# Designing an antibody against primosomal replication protein N

The target is primosomal replication protein N: MINQLTLCAQISQLETLRYTPAGLPVLEMLLKHQSYQAEAGQDRAVSCEVQAKLFGDAAKDWQYAQDSMVSVTGFLTHKSLRNPRLVLHIQTIELHKG

Starting antibody Fv, numbered sequentially along each chain: VH: QVQLVQSGAEVKKPGASVKVSCKASGYNSVGLRINWVRQAPGQGLEWMGWILFARNVADYAQKVQGRVTMTADTSTSTAYMDLRSLRSDDTAVYYCARFKIYSVEYGGDVWGQGTTVTVSS VL: DIVMTQTPLSLSVTPGQPASISCKSSQSLQYGPGRNSLYWYLQKPGQPPQLLIYEGSNRASGVPDRFSGSGSGTDFTLKISRVEAEDVGIYYCMQSLGRYYTFGQGTKVEIK

Modelled complex:
């Protein structure tokens, strides 16, 4: 079953790089998005924020990238079994080129 | 594209130090992290550590901890690996590499050409 | 450190025949569904290593489709469906799961 989000956003609220007990790097951030999207024949201003996590080797690269514009892909899941807030688990990340 | 060009071969005596440079071109310093990998003659690859250009943050392999310093100079786009208290078993080809394997557009690495360091009395 | 063990260490192959290389890790490299911190490299004679396979099974850009990676957790395999002369060299697996990276010992592949 497909679960894939693609998003261009600015990295904000970048947390300090941490490691899981197994030693896996984890980087948590808020992604801020603004755009215009076509909807029902009209352009709509869209503004949203999504919590995101970046695991593994890429987390080391991006640990000081606060305020950078990025293009990401990943999948959505709940923060936890008891917390239904959505979190984007980033699978790919690149610096966004306008 | 990122291109990594390393400094030339070095011949050193035991106890000396060596500083190998790795100039990056065609890159954006955001997220630029350079790994150092060495290969002794006839042997396999050994990861030594990495340097992140942002904030000059490095992490080192346990075997070389205490003898190596990795730094970056953003103004010249150059990473450095300084290995001290050289021993004959530090004789190797030293590579710098950027691992960028999580990109949708570019699933690949960039490696420098290698720098031969020979430690002999 | 996570120990990476390759077998065989040397492989002599008739041109056009398949080859298979095993890589086993001392602990699981899986960190999510379909996510394994396992990479395959080829080092051709006189050249730096080049990435072939990332995350266990994905071909890097420009790598021919005769190369395939499979496996999960602790057991990984690189296959070459038809070995060509340009495939000669030393193949390494590498893990990048956590703080320290390690390579396997290497598998030398040559044409007989």
């Amino acid at each position: 079953m497909i679960n894939q989000l693609t998003l261009c956003a600015q990295i904000s609220q970048l947390e300090t790089l941490r490691y899981t007990p197994a030693g896996l790097p984890v980087l948590e951030m808020l992604l801020k998005h603004q755009s215009y999207q076509a909807e029902a024949g009209q352009d709509r201003a869209v503004s949203c924020e999504v919590q995101a996590k970046l695991f593994g080797d890429a987390a080391k690269d991006w640990q000081y990238a606060q305020d950078s514009m990025v293009s990401v892909t990943g999948f959505l899941t709940h923060k936890s079994l008891r917390n239904p807030r959505l979190v984007l688990h980033i699978q790919t990340i690149e610096l966004h080129k306008g | 594209q990122v291109q990594l060009v390393q400094s030339g071969a070095e011949v050193k005596k035991p106890g000396a130090s060596v500083k190998v440079s790795c100039k990056a071109s065609g890159y954006n310093s955001v997220g630029l992290r350079i790994n150092w990998v060495r290969q002794a003659p006839g042997q396999g690859l050994e990861w030594m550590g990495w340097i992140l250009f942002a904030r000059n943050v490095a992490d080192y392999a346990q075997k070389v901890q205490g003898r190596v310093t990795m730094t970056a100079d953003t103004s010249t786009s150059t990473a450095y690996m300084d290995l001290r208290s050289l021993r004959s078993d530090d004789t190797a080809v030293y590579y710098c590499a950027r691992f960028k394997i999580y990109s949708v557009e570019y699933g690949g690495d960039v490696w420098g050409q290698g720098t031969t360091v020979t430690v002999s009395s | 450190d996570i120990v990476m063990t390759q077998t065989p260490l040397s492989l002599s192959v008739t041109p056009g025949q398949p080859a298979s290389i095993s890589c086993k890790s001392s602990q699981s490299l899986q960190y999510g569904p379909g996510r394994n911190s396992l990479y395959w490299y080829l080092q051709k004679p006189g050249q730096p290593p080049q990435l072939l396979i990332y995350e266990g099974s994905n071909r890097a850009s420009g790598v021919p489709d005769r190369f395939s990676g499979s496996g999960s957790g602790t057991d990984f395999t690189l296959k070459i469906s038809r070995v060509e002369a340009e495939d000669v060299g030393i193949y390494y697996c590498m893990q990048s799961l956590g703080r320290y990276y390690t390579f396997g010992q290497g598998t030398k592949v040559e044409i007989k």

All structures and outcomes here are computed predictions, and none is an experimental measurement.

## Around the target's helix

What happens when the starting design, the initial parent sequence, takes heavy-chain R55K with light-chain S96T and L97D?

Result: The candidate is predicted to bind much more weakly. In the parent sequence, heavy-chain Arg55 rests against target Tyr64, while the two light-chain residues only graze the target. No reliable pose emerges to show which change matters.

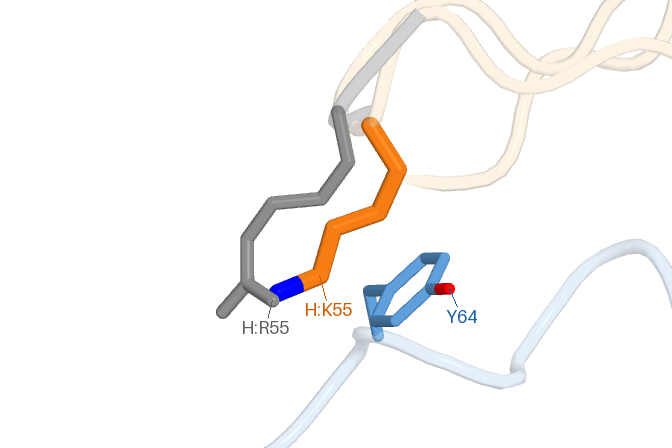
Heavy-chain R55K is overlaid on the parent pose near target Tyr64, with the old side chain gray, the new one orange and the target blue. The close-ups each come from a single predicted structure, whose polar contacts are dashed; only those that persist from model to model count as bonds in the text.

How does heavy-chain R33S fare alongside light-chain R99K and Y101A?

Result: The modelled interaction gets far weaker. Heavy-chain Arg33 forms salt bridges with target Asp57 and Asp61, and light-chain Tyr101 hydrogen-bonds to target Asp57 and Lys60; light-chain Arg99 is peripheral. The new pose is uncertain, but serine and alanine are probably too short to preserve this network.

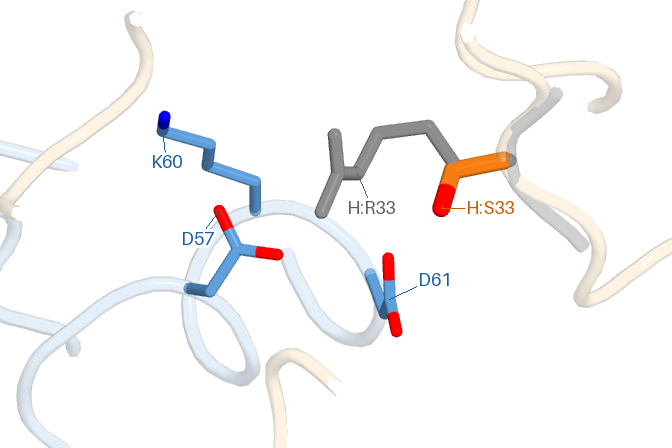
Heavy-chain R33S is overlaid near target Asp57, Lys60 and Asp61.

What follows from heavy-chain R33Y and L52K with light-chain L97M?

Result: Predicted binding is much weaker. Tyrosine lacks the charge of heavy-chain Arg33, and lysine puts a charge where heavy-chain Leu52 nestles against target Asp61, Gln63 and Tyr64. Either could hurt, though no dependable pose settles it.

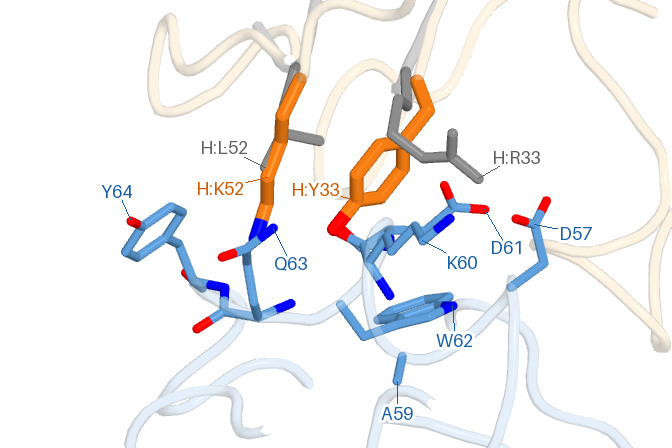
Heavy-chain R33Y and L52K are overlaid near target Asp57, Lys60, Asp61 and Tyr64.

What do heavy-chain G31R and F99E do together with light-chain R35G?

Result: They make the modelled interaction far weaker. All three original residues only brush the target, and the candidate cannot be placed reliably. The new glutamate may repel target Asp57 and Asp61, or the new arginine may crowd the helix.

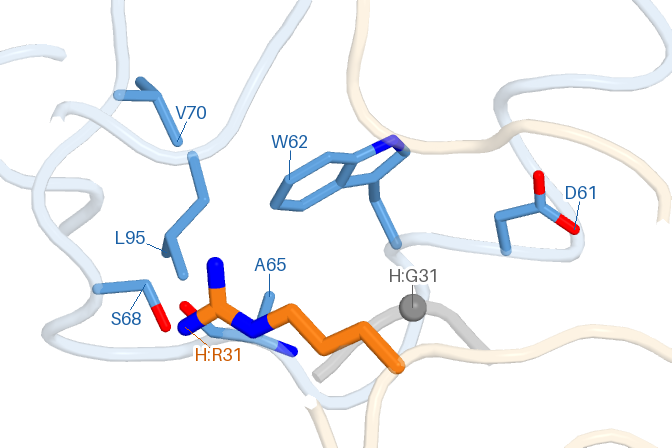
Heavy-chain G31R is overlaid near target Asp61, Trp62, Ala65 and Leu95.

What is the effect of heavy-chain L52P alone?

Result: This candidate is predicted to bind more weakly. Proline keeps leucine's contact with target Tyr64 but loses Asp61 and Gln63. Heavy-chain Arg33 also loses its hydrogen bond to the target Asp57 backbone, and heavy-chain Val57 leaves target Tyr64, suggesting that leucine helps seat its neighbours.

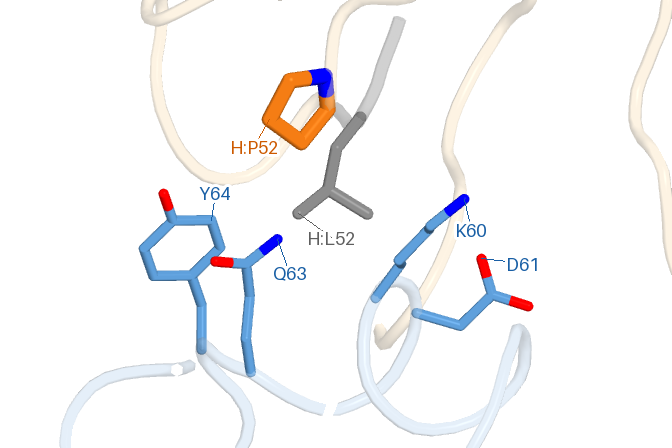
Heavy-chain L52P appears beside target Lys60, Asp61, Gln63 and Tyr64.

## The light-chain edge

How does light-chain L97K compare with the parent sequence?

Result: The modelled interaction gets weaker. Leucine skims target Gly23, Leu24 and Pro25, whereas lysine skims Ala22 and Gly23. A charge may suit this nonpolar patch poorly, but such faint contacts explain little.

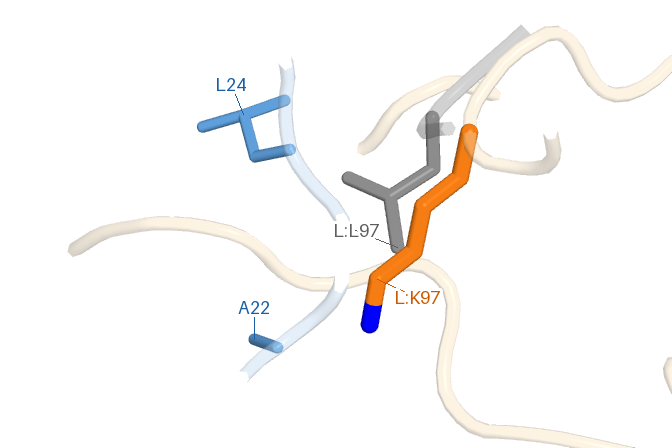
Light-chain L97K appears near target Ala22 and Leu24.

## The charged centre and its neighbours

What if the heavy chain takes R33L, K100R and Y102F?

Result: Much weaker binding is predicted, with no trustworthy pose. Leucine cannot form the salt bridges of heavy-chain Arg33, and phenylalanine lacks the hydroxyl of heavy-chain Tyr102, a residue that hydrogen-bonds to target Asp61 and Trp62. K100R retains the charge that pairs with target Glu94.

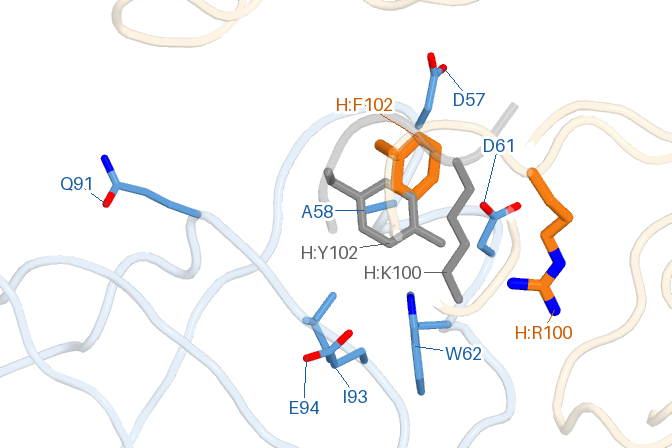
Heavy-chain Y102F and K100R appear with target Asp61, Trp62 and Glu94.

How do heavy-chain N28S, W50L and S103N work together?

Result: The modelled interaction becomes much weaker. In the parent sequence, heavy-chain Asn28 meets target Leu95, heavy-chain Trp50 lies against target Lys60, and heavy-chain Ser103 grazes target Thr92 and Glu94. Losing the broad tryptophan ring may matter, but the new pose is unresolved.

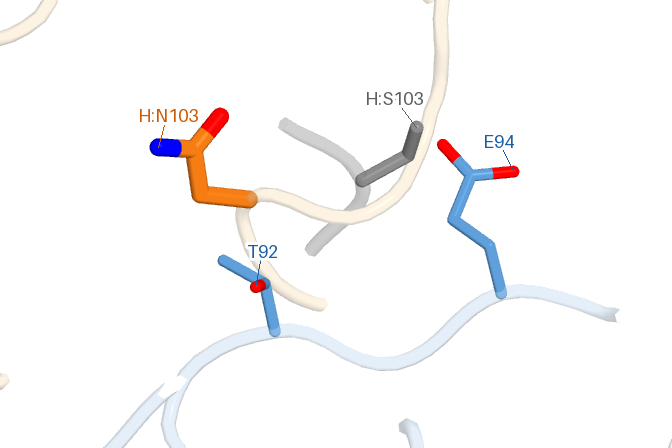
Heavy-chain S103N is overlaid near target Thr92 and Glu94.

What comes of heavy-chain V30S, W50D and Y102V?

Result: The candidate is predicted to bind far more weakly. The serine touches target Trp62 and Leu95, but the aspartate and valine hold no lasting contact. Two other links vanish: heavy-chain Arg33 to the target Asp57 backbone, and heavy-chain Lys100 to target Glu94. Removing two aromatic rings plausibly loosens the fit against the helix.

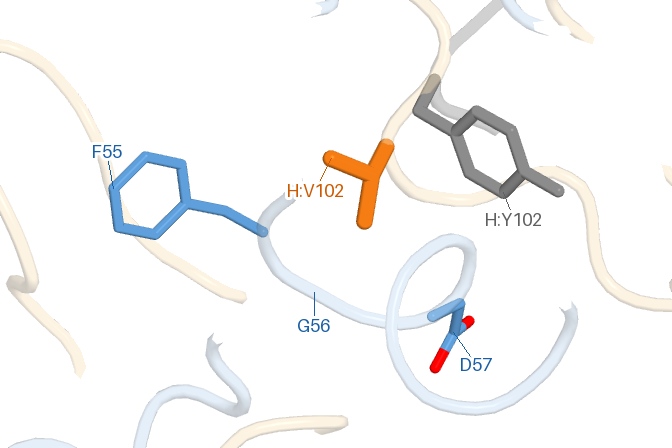
Heavy-chain Y102V is shown in the candidate's pose near target Phe55, Gly56 and Asp57.

What does heavy-chain R33D do by itself?

Result: It makes the modelled interaction far weaker, leaving no credible pose. A negative charge replaces the positive partner of target Asp57 and Asp61, probably turning attraction into repulsion. Here the effect belongs to this position alone.

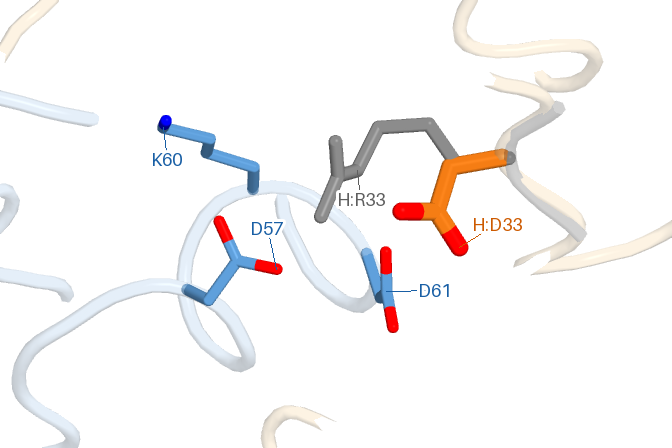
Heavy-chain R33D is overlaid near target Asp57, Lys60 and Asp61.

How do heavy-chain L52I and V57T fare with light-chain Y101R?

Result: Binding is predicted to be much weaker. Both heavy-chain changes alter residues lying against target Tyr64, and the light-chain arginine replaces a hydrogen-bond partner of target Lys60 with a like charge. Repulsion is possible, but the pose is too uncertain to tell.

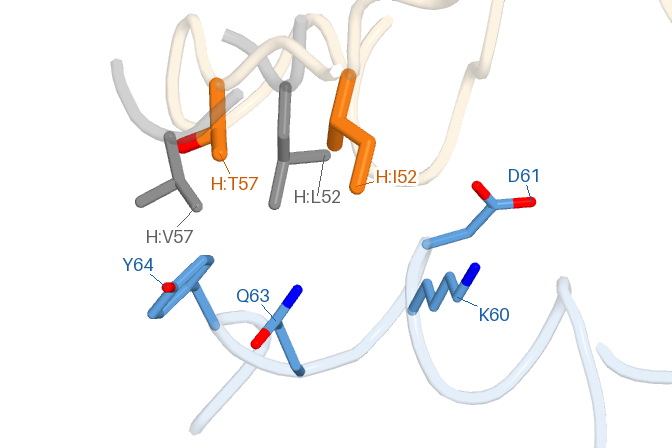
Heavy-chain L52I and V57T appear with target Lys60, Asp61, Gln63 and Tyr64.

What about heavy-chain L52S with light-chain S96K and Y101F?

Result: The modelled interaction gets much weaker, without a settled pose. Serine offers the helix less nonpolar surface than leucine, lysine adds bulk near target Asp57, and phenylalanine cannot make tyrosine's side-chain hydrogen bonds. Any of these could contribute.

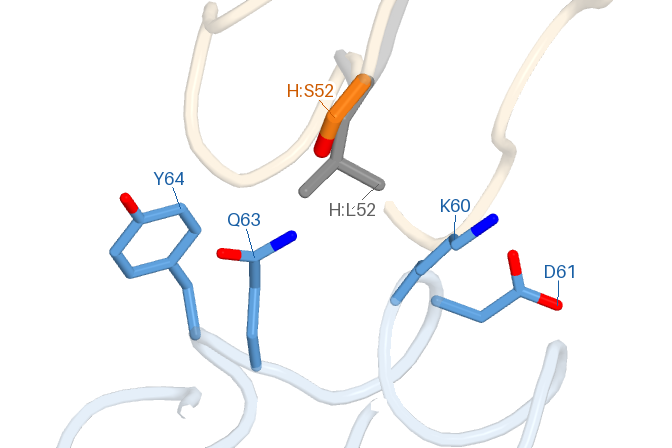
Heavy-chain L52S is overlaid near target Lys60, Asp61, Gln63 and Tyr64.

## Where the helix meets the strands

What happens with heavy-chain N28R, G31P and A54S?

Result: Predicted binding is about the same, and the parent sequence stays. Proline gains packing against target Asp61 and Trp62, and light-chain Pro33 reaches target Phe75. However, arginine trades target Leu95 for a position near the like-charged Lys97, and serine only brushes target Tyr64. Gains and losses may cancel.

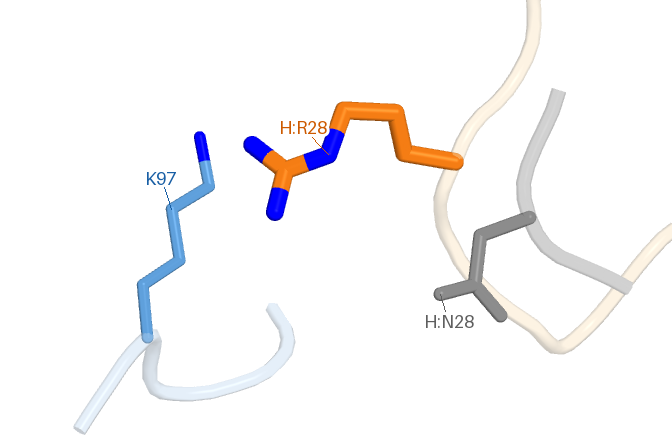
Heavy-chain N28R is shown in the candidate's pose near target Lys97.

How does heavy-chain V30Y affect the interaction?

Result: The candidate is predicted to bind more weakly. Tyrosine meets target Ala65 and Leu95 in place of Trp62, and the salt bridge from heavy-chain Lys100 to target Glu94 disappears. The larger ring may shift the fit.

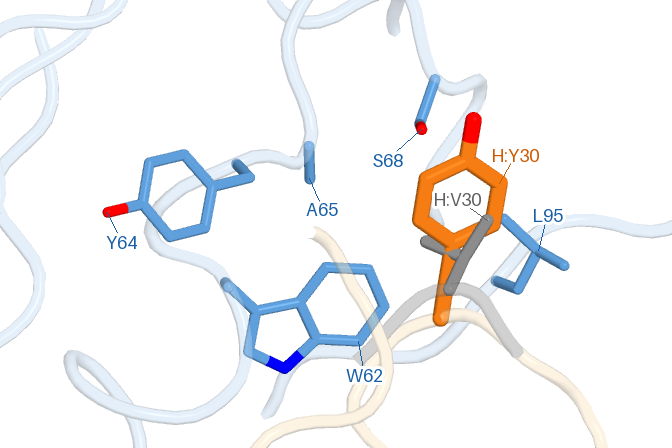
Heavy-chain V30Y appears among target Trp62, Tyr64, Ala65 and Leu95.

What does heavy-chain S103D do?

Result: The modelled interaction weakens. Serine lightly touches target Thr92 and Glu94, while aspartate makes no stable contact, and heavy-chain Lys100 loses its bridge to target Glu94. Repulsion between the two acids is a likely cause.

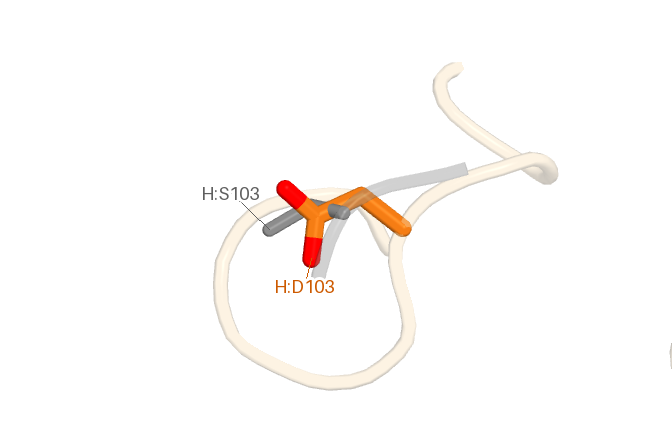
Heavy-chain S103D is shown in the candidate's pose, with no target residue near enough to draw.

What is the effect of heavy-chain G31V?

Result: This candidate is predicted to bind more tightly and becomes the parent sequence. Glycine scarcely reaches target Asp61, whereas valine sits against both Asp61 and Trp62. Heavy-chain Val30 moves from target Trp62 to Ala65. A compact side chain seems to fill spare room, consistent with the earlier proline's contacts.

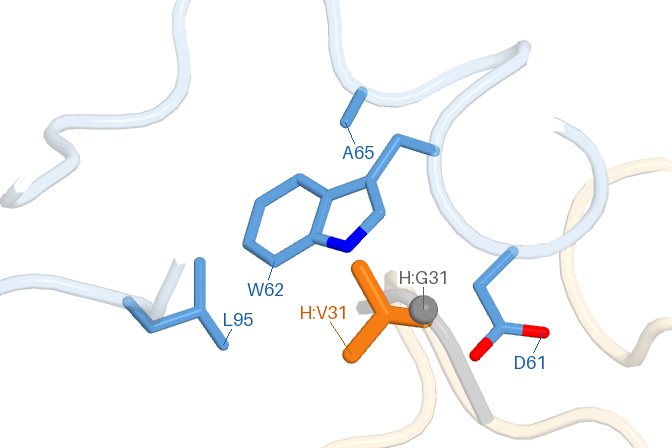
Heavy-chain G31V appears with target Asp61, Trp62, Ala65 and Leu95.

With G31V in place, what do heavy-chain F99R and Y102P do alongside light-chain G32M?

Result: The modelled interaction gets stronger, and all three changes are kept. Two positions without steady contacts acquire them: heavy-chain Arg99 forms a salt bridge with target Asp57, and light-chain Met32 lies against target Phe55 and Phe75. Light-chain Arg35 also settles against target Gln91. Heavy-chain Pro102 gives up tyrosine's hydrogen bond to target Asp61 and only skims Thr92 and Ile93. The added charge pairing and nonpolar packing may outweigh that loss, but no change is tested separately.

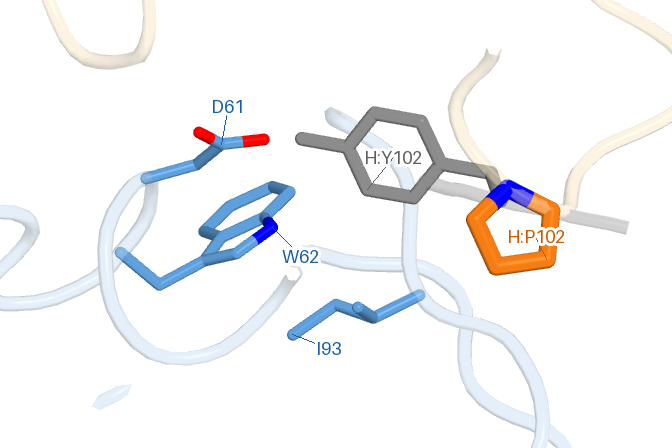
Heavy-chain Y102P appears with target Asp61, Trp62 and Ile93.

## The whole interface

The best design carries heavy-chain G31V, F99R and Y102P with light-chain G32M. It has a confidently modelled interface and is predicted to bind far more tightly than the start.

Its sequence: VH: QVQLVQSGAEVKKPGASVKVSCKASGYNSVVLRINWVRQAPGQGLEWMGWILFARNVADYAQKVQGRVTMTADTSTSTAYMDLRSLRSDDTAVYYCARRKIPSVEYGGDVWGQGTTVTVSS VL: DIVMTQTPLSLSVTPGQPASISCKSSQSLQYMPGRNSLYWYLQKPGQPPQLLIYEGSNRASGVPDRFSGSGSGTDFTLKISRVEAEDVGIYYCMQSLGRYYTFGQGTKVEIK

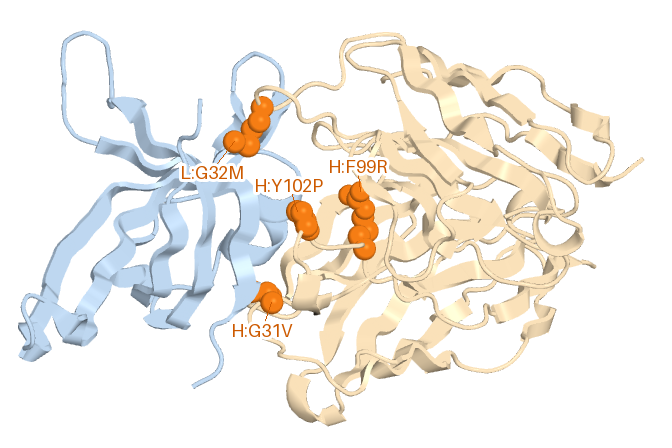
The final complex shows the target in pale blue, the antibody in pale orange and the changed side chains as orange spheres.

The predictions favor positive charge facing target Asp57 and Asp61, most clearly heavy-chain Arg33, joined in the best design by heavy-chain Arg99. They also favor leucine at heavy-chain 52, against the helix near target Tyr64, and compact nonpolar residues at heavy-chain 30 and 31.

Evidence from grouped changes is less direct. It supports aromatic heavy-chain Trp50 and hydrogen-bonding light-chain Tyr101 around target Lys60, plus a flexible nonpolar residue at light-chain 32 against target Phe55 and Phe75.

The predictions argue against aspartate at heavy-chain 33 or 103, proline at heavy-chain 52, bulky tyrosine at heavy-chain 30 and lysine at light-chain 97.